User: The target is an N-acetyltransferase from Asticcacaulis, possibly one domain of it, and the binder is a nanobody. Residues are numbered sequentially along each chain.
Target: MATAVIDNTAESRFELSVEGETAYADYHVIGDTLYIDYVYAPDALRGTGAAGKLMQGLVDTVSDRPQKIVPICGYAAAWLKRHRL
Starting nanobody: QVQLQESGGGLVQPGGSLRLSCAASGSTSSIRNIGWYRQVPGKERELVATIMKDGDPFFADSARGRFTISRGNAKNTVYLQMNNLKPEDTAVYYCWSLSRTGGIRETWGQGTQVTVSS

In silico complex, binder last:
């Protein structure tokens, strides 16, 4: 159904694709801080939990790095708070 | 392309206030997020505050409660009101914007100096 969350470093975004539809989380990096700038899910994926799966994959990926996460985006901030991250 | 120009920096005593302005020009309709970072020499830039296109603001812990951020409607100008300034707030303040026109695009201003000193 869905592929794994992928860090598309060329476009500075994490991606989750589901049957040709892609949700993404834009970021930028300054030093060892990764700032989450925007989280987007296309209409076809809204209500499916895709944005949440994307956030979990982002967190899992970054947890193996010497990086901190700062959620500028309101969705990302709320998600991280709910998951005590 | 987007261009950003900061103004309003200066020297202020501890406890004082300053208002920074950032004028955006060019392809401003593509701006999704705009805000302020600051940099002390020898350190990396750090977030101060941002405001999204729909008006949702975000503040770093160091700024929360003391700073406010607002957007002028027709002028594509963003303001950072800094109150109760402390020597630790001394830095070059950079306006920053995030645009999306196919891919993510960051734009930085040239910076404005804020010095808080007794």
């Amino acid at each position: 159904m869905a592929t794994a969350v992928i860090d598309n470093t060329a476009e500075s975004r994490f991606e989750l694709s589901v049957e040709g539809e892609t949700a993404y989380a834009d970021y930028h990096v300054i030093g060892d801080t990764l700032y989450i700038d925007y989280v987007y899910a296309p209409d076809a994926l809204r209500g499916t939990g895709a944005a949440g799966k994307l956030m979990q994959g982002l967190v899992d990926t970054v947890s193996d790095r010497p990086q901190k996460i700062v959620p500028i985006c309101g969705y990302a901030a709320a998600w991280l708070k709910r998951h005590r991250l | 392309q987007v261009q950003l120009q900061e103004s309003g920096g200066g020297l202020v005593q501890p406890g004082g206030s300053l208002r920074l302005s950032c004028a955006a020009s060019g392809s401003t309709s593509s701006i999704r997020n705009i805000g302020w970072y600051r940099q002390v020499p020898g350190k990396e830039r750090e977030l101060v505050a941002t405001i999204m296109k729909d008006g949702d603001p975000f503040f770093a812990d160091s700024a929360r409660g003391r700073f406010t951020i607002s957007r002028g409607n027709a002028k594509n100008t963003v303001y950072l009101q800094m109150n109760n300034l402390k020597p630790e707030d001394t830095a070059v303040y950079y306006c920053w914007s995030l645009s999306r026109t196919g891919g993510i695009r960051e734009t930085w201003g040239q910076g404005t100096q804020v010095t808080v000193s007794s």
Both the structures and the verdicts here are computed: a structure prediction model's interface score, not a laboratory assay, decides whether an edit counts as better or worse. The first mutant carries R32Y in CDR1, M52L in CDR2 and L98I in CDR3. How does it compare with the parent sequence?

Model: It is predicted to impair binding, so the parent sequence stays. In the parent, the binder's R32 and M52 both rest on the target's Y38, while L98 lies against the target's D37. The mutant's modelled pose is too uncertain to read replacement contacts, so the loss can't be traced to any one of the three edits.

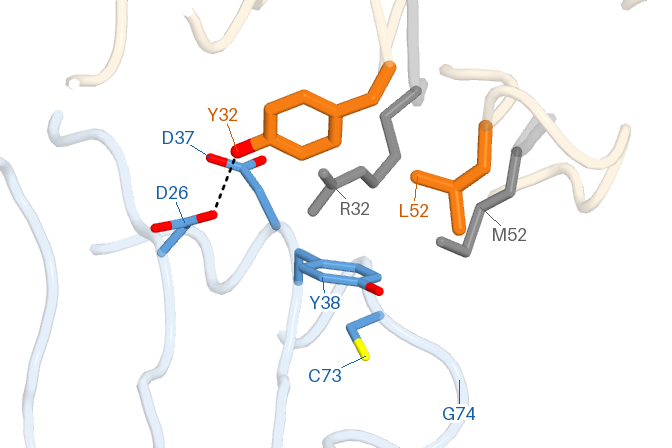
Close-up of R32Y and M52L, with the old side chains gray, the new ones orange and target residues D26, D37, Y38, C73 and G74 blue. The close-ups each come from a single predicted structure, whose polar contacts are dashed; the discussion ignores those that don't recur across predictions.

User: On that same parent, N33R puts a long, charged side chain into CDR1. What does it do?

Model: Very little: predicted affinity is essentially unchanged, and the edit is not carried forward. N33 makes only marginal contact with the target's D37 and I72. R33 reaches further, lying against I72 and hydrogen-bonding to its backbone, but the binder's T50 loses its own contact with I72. The new contact may simply replace the old one.

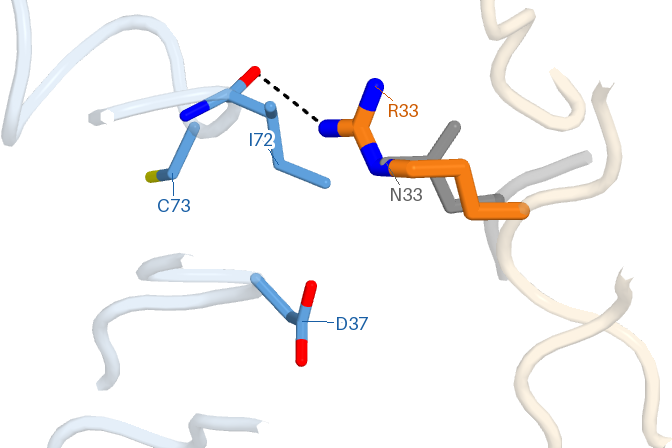
Close-up of N33R, with target residues D37, I72 and C73.

User: The next mutant combines N33I in CDR1, F58Y in CDR2 and E106Q in CDR3. Does the trio help?

Model: Yes, it is predicted to improve binding and becomes the new parent sequence. I33 now rests on the target's D37. Y58 keeps F58's contact with I72 but gives up those with V70 and P71. Q106 still lies against H28, though E106's hydrogen bond to that residue is gone. Elsewhere, R32, T50 and M52 lose contacts, while E44 and R100 gain hydrogen bonds to the backbone of D32 and E11. One plausible benefit is that E106Q removes a negative charge close to the target's D37, but the trio doesn't show which edit matters.

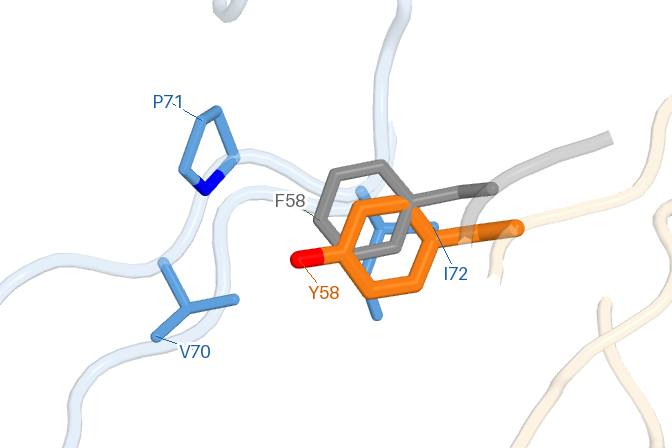
Close-up of F58Y, with target residues V70, P71 and I72.

User: From this new parent, I33K, W96T and Q106L are made together. What is the result?

Model: The complex is predicted to be strongly destabilized, and the parent is kept. Before the edits, I33 touches the target's D37, while W96 and Q106 both lie on H28. The mutant has no reliable pose, so its contacts can't explain the drop. Losing the broad aromatic surface of W96 is one possible cause, but this mutant doesn't isolate it.

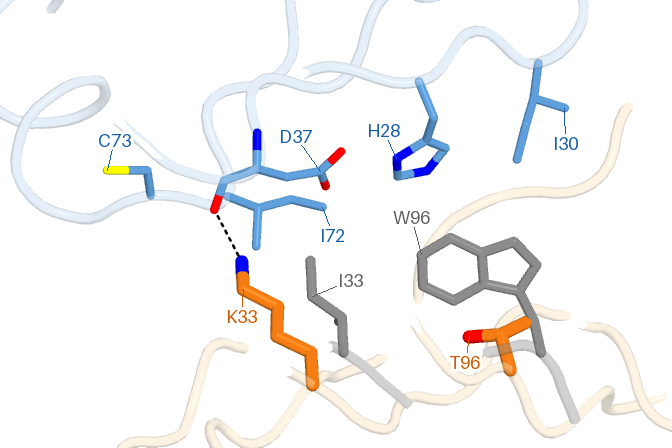
Close-up of I33K and W96T, with target residues H28, I30, D37, I72 and C73.

User: What if the side chains are changed by Y58M in CDR2, plus W96Q and L98S in CDR3?

Model: This mutant is expected to reduce affinity, so the parent doesn't change. Y58's contact with the target's I72 becomes marginal with M58. Q96 hardly reaches H28, where W96 had lain firmly, and S98 loses most of L98's contact with H28 and D37. T50 and I104 pick up contacts with I72 and D26, evidently not enough to compensate. The likely reason is lost side-chain surface, shared among the three edits.

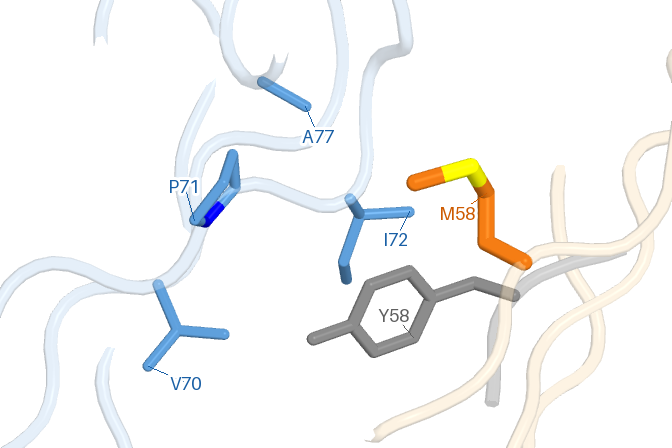
Close-up of Y58M, with target residues V70, P71, I72 and A77.

User: S30N is a single edit in CDR1, at a position with no steady contact with the target. Does it matter?

Model: It is predicted to improve binding, and N30 joins the parent sequence. As the only edit, it gets the credit, yet neither S30 nor N30 steadily touches the target. The contacts therefore don't explain the gain; an indirect effect within the nanobody is possible but not shown.

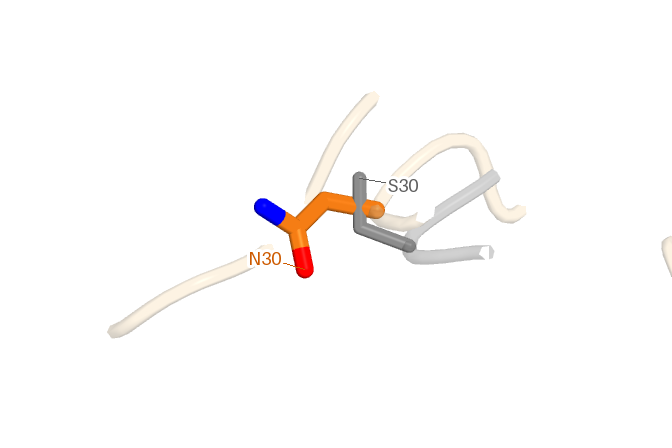
Close-up of S30N, with no target residue close enough to be drawn.

User: With N30 in place, consider three CDR3 edits: L98I, R100M and G102Y.

Model: Together they are predicted to impair binding severely, and the parent stays. I98 keeps L98's contact with the target's H28, and Y102 finds no steady partner. The largest visible change is at position 100. R100 forms a salt bridge with D26 and hydrogen bonds to the backbone of E11 and S12; M100 does none of this. An uncharged side chain can't replace that salt bridge, which probably contributes to the loss.

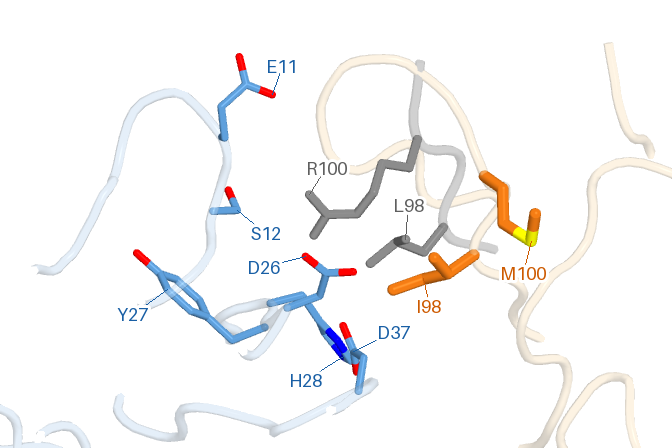
Close-up of R100M and L98I, with target residues E11, S12, D26, Y27, H28 and D37.

User: Now a single CDR3 edit, I104N, which trades a greasy side chain for a polar one.

Model: It is predicted to destabilize the complex, and here the effect belongs to one edit. I104 lies against the target's S12 and H28, whereas N104 has no steady contact. L98 also loses H28, and R100 loses its hydrogen bond to the backbone of E11. Asparagine is more polar than isoleucine and probably suits this packed spot less well. I104 remains.

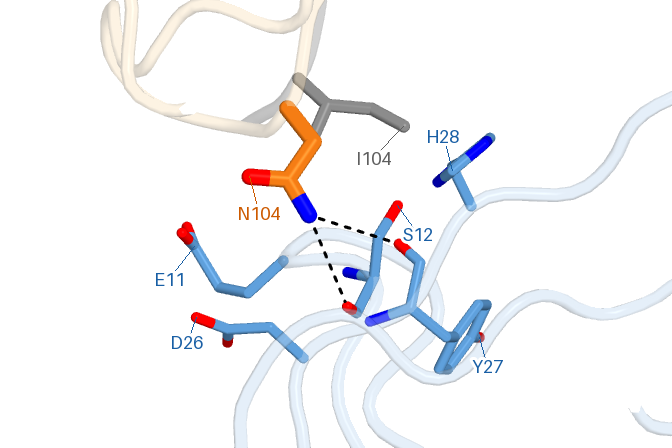
Close-up of I104N, with target residues E11, S12, D26, Y27 and H28.

User: How about a gentler-looking set: Y58F, L98I and G102N?

Model: Even so, it is expected to reduce affinity, and the parent is retained. F58 keeps Y58's contacts with the target's V70 and I72, I98 still lies on H28, and position 102 only grazes E11 either way. The listed contacts don't account for the loss, and the edits can't be separated.

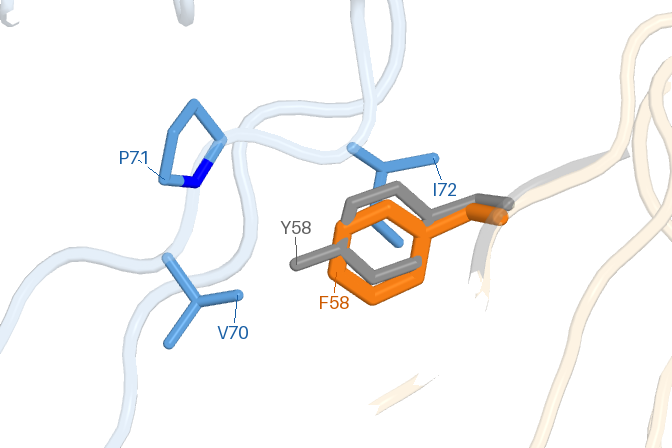
Close-up of Y58F, with target residues V70, P71 and I72.

User: Would I104N fare differently alongside M52H in CDR2 and G102S in CDR3?

Model: No, the mutant is still predicted to impair binding, and the parent stands. This time N104 does hydrogen-bond to the backbone of the target's S12, but I104's packing on S12 and H28 is gone. H52 and S102 make only slight contacts, as M52 and G102 did. R100 loses its hydrogen bonds to the backbone of E11 and S12. One new polar contact probably doesn't repay what is lost around it.

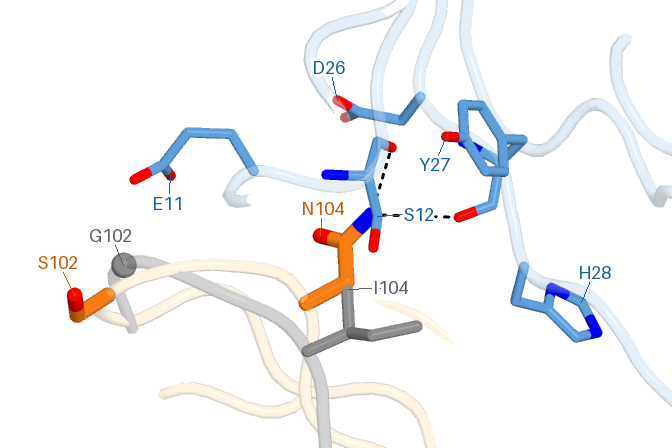
Close-up of I104N and G102S, with target residues E11, S12, D26, Y27 and H28.

User: W96T now appears alone. What does CDR3 lose?

Model: A great deal: the complex is predicted to be strongly destabilized. W96 covers the target's H28 and I30, while T96 has no steady contact. I104 and Q106 also come away from H28, and R100 now pairs with E11 but sits near the like-charged R13. Threonine is too small to replace tryptophan's aromatic surface, which likely explains much of the drop. The parent keeps W96.

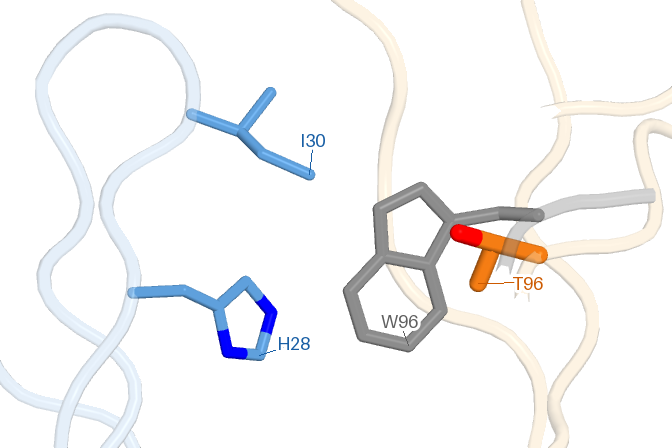
Close-up of W96T, with target residues H28 and I30.

User: The next trio is P57T in CDR2 with G102S and R105T in CDR3. Positions 57 and 105 have no steady contact with the target.

Model: The trio is predicted to improve binding, and all three edits enter the parent sequence. T57 and T105 still make no steady contact, and S102 adds only a slight touch on the target's A10 to the one on E11. Such small changes don't explain the gain, nor do they show which edit produces it.

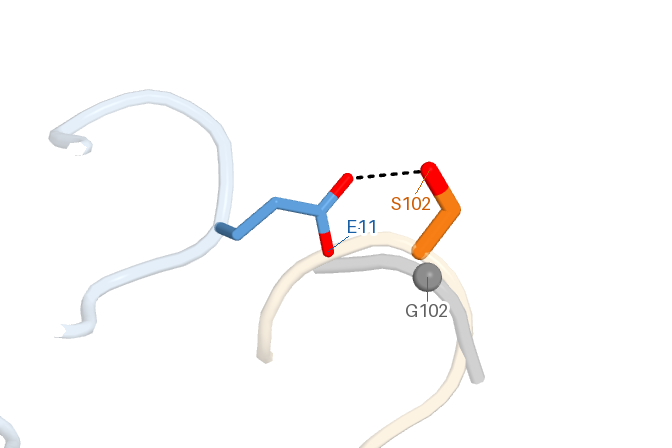
Close-up of G102S, with target residue E11.

User: On the updated parent, what happens with M52Q, R100N and I104S?

Model: Predicted affinity falls sharply, so the parent is unchanged. N100 loses R100's salt bridge with the target's D26 and its backbone hydrogen bonds at E11 and S12. S104 loses I104's packing on S12 and H28, while Q52 remains a marginal contact. Losing a charge and a greasy side chain together is a reasonable explanation, though their shares are unknown.

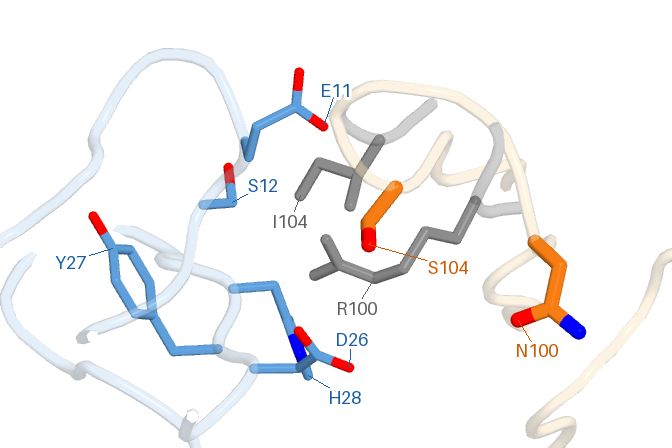
Close-up of R100N and I104S, with target residues E11, S12, D26, Y27 and H28.

User: And Y58R in CDR2 with L98A and R100P in CDR3?

Model: That mutant is also predicted to impair binding by a wide margin. R58 keeps contact with the target's I72 and gains a hydrogen bond to the backbone of P71. However, A98 and P100 make no steady contacts, the whole pose shifts, and I104 leaves S12 and H28. The new bond at position 58 evidently doesn't offset the loss of R100's charge and L98's bulk. The parent remains.

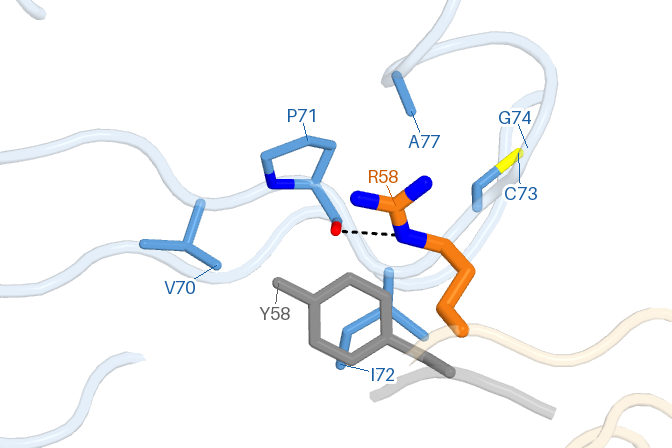
Close-up of Y58R, with target residues V70, P71, I72, C73, G74 and A77.

User: Try Y58E, W96D and Q106V, which place two acids at the interface.

Model: They are expected to reduce affinity greatly, and the parent is kept. Y58 had touched the target's I72, W96 had covered H28 and I30, and Q106 had packed on H28 and hydrogen-bonded to the backbone of V29. No trustworthy pose emerges for the mutant. Replacing the aromatic W96 with a small acid is a likely contributor, but the edits aren't separated.

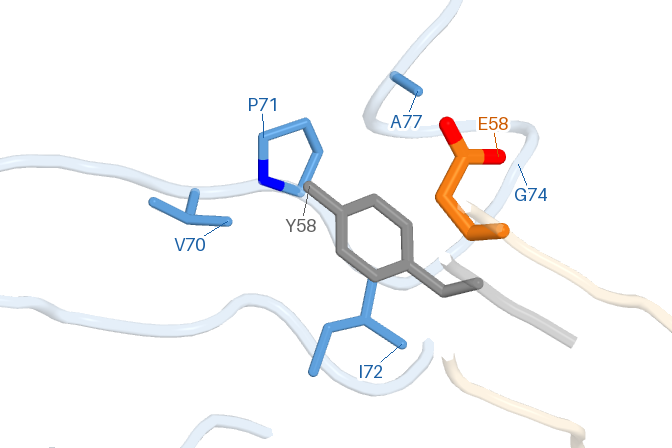
Close-up of Y58E, with target residues V70, P71, I72, G74 and A77.

User: S102G reverses just one of the edits carried forward earlier. Is the serine needed?

Model: Apparently not: predicted binding is about the same. G102 still grazes the target's E11 and loses only a faint touch on A10. G102S therefore probably contributed little to its trio's gain. The parent keeps S102.

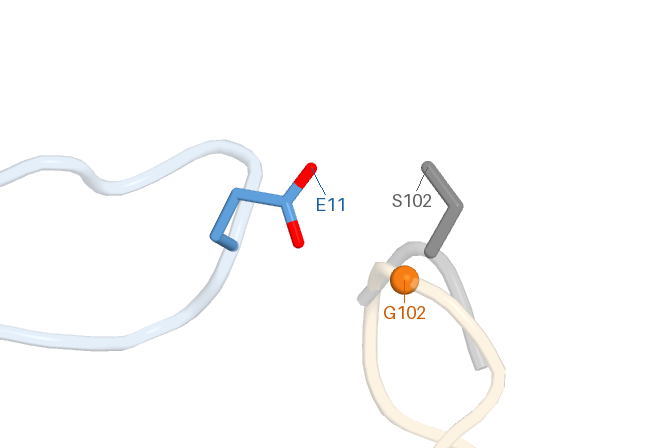
Close-up of S102G, with target residue E11.

User: Finally, L98I, S102D and I104Y are all in CDR3. Can a larger side chain at 104 do better?

Model: Not in this combination, which is predicted to destabilize the complex strongly. Y104 gains a hydrogen bond to the target's D37 and touches S12, D26 and Y27, but leaves H28. I98 barely reaches H28, and R100 loses its packing on D26 and its hydrogen bond to the backbone of S12. Tyrosine's extra bulk may disturb its neighbors, though D102, an acid near E11, could also contribute. The parent stands.

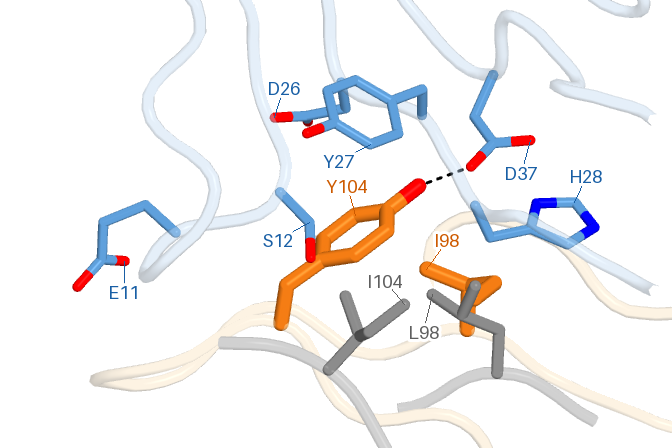
Close-up of I104Y and L98I, with target residues E11, S12, D26, Y27, H28 and D37.

User: Which sequence is the overall best?

Model: It is the current parent, which carries S30N, N33I, P57T, F58Y, G102S, R105T and E106Q. It is predicted to bind far better than the start, with moderate confidence in its interface.
Best design: QVQLQESGGGLVQPGGSLRLSCAASGSTSNIRIIGWYRQVPGKERELVATIMKDGDTYFADSARGRFTISRGNAKNTVYLQMNNLKPEDTAVYYCWSLSRTSGITQTWGQGTQVTVSS

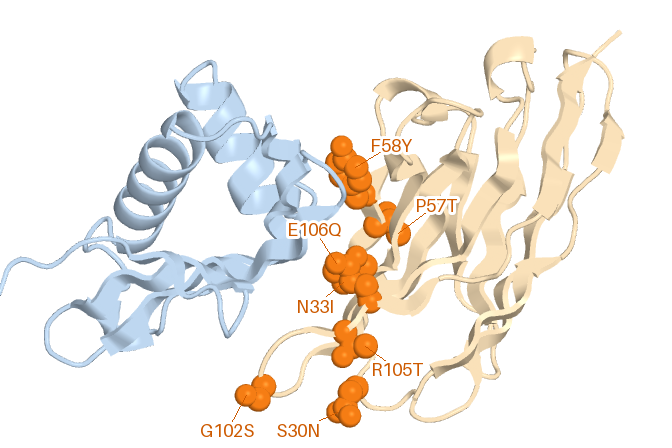
The whole final complex, with the target pale blue, the binder pale orange and the side chains that differ from the start shown as orange spheres.

User: What does this target want from a binder?

Model: The predictions favor a CDR3 that covers the target's H28 and reaches D26. W96 is the clearest requirement: it needs a broad aromatic side chain, and threonine alone costs a great deal. Position 104 favors greasy, medium-sized isoleucine; asparagine alone is worse, and serine and tyrosine appear only in losing mutants. R100 seems to need its positive charge opposite D26, since every mutant without it falls sharply, though always with other edits present. L98 is best left alone, as isoleucine, serine and alanine all occur in losing sets.

At the edge near I72, an aromatic residue at 58 looks suitable, but tyrosine's advantage over phenylalanine is unproven. I33 and Q106 arrive in a winning trio, so their separate value is uncertain. S30N helps without touching the target, a reminder that contacts don't reveal everything. Position 102 tolerates glycine or serine. Above all, the predictions advise against small or acidic replacements at W96, loss of charge at R100, and polar replacements at I104, even when they bring a new hydrogen bond.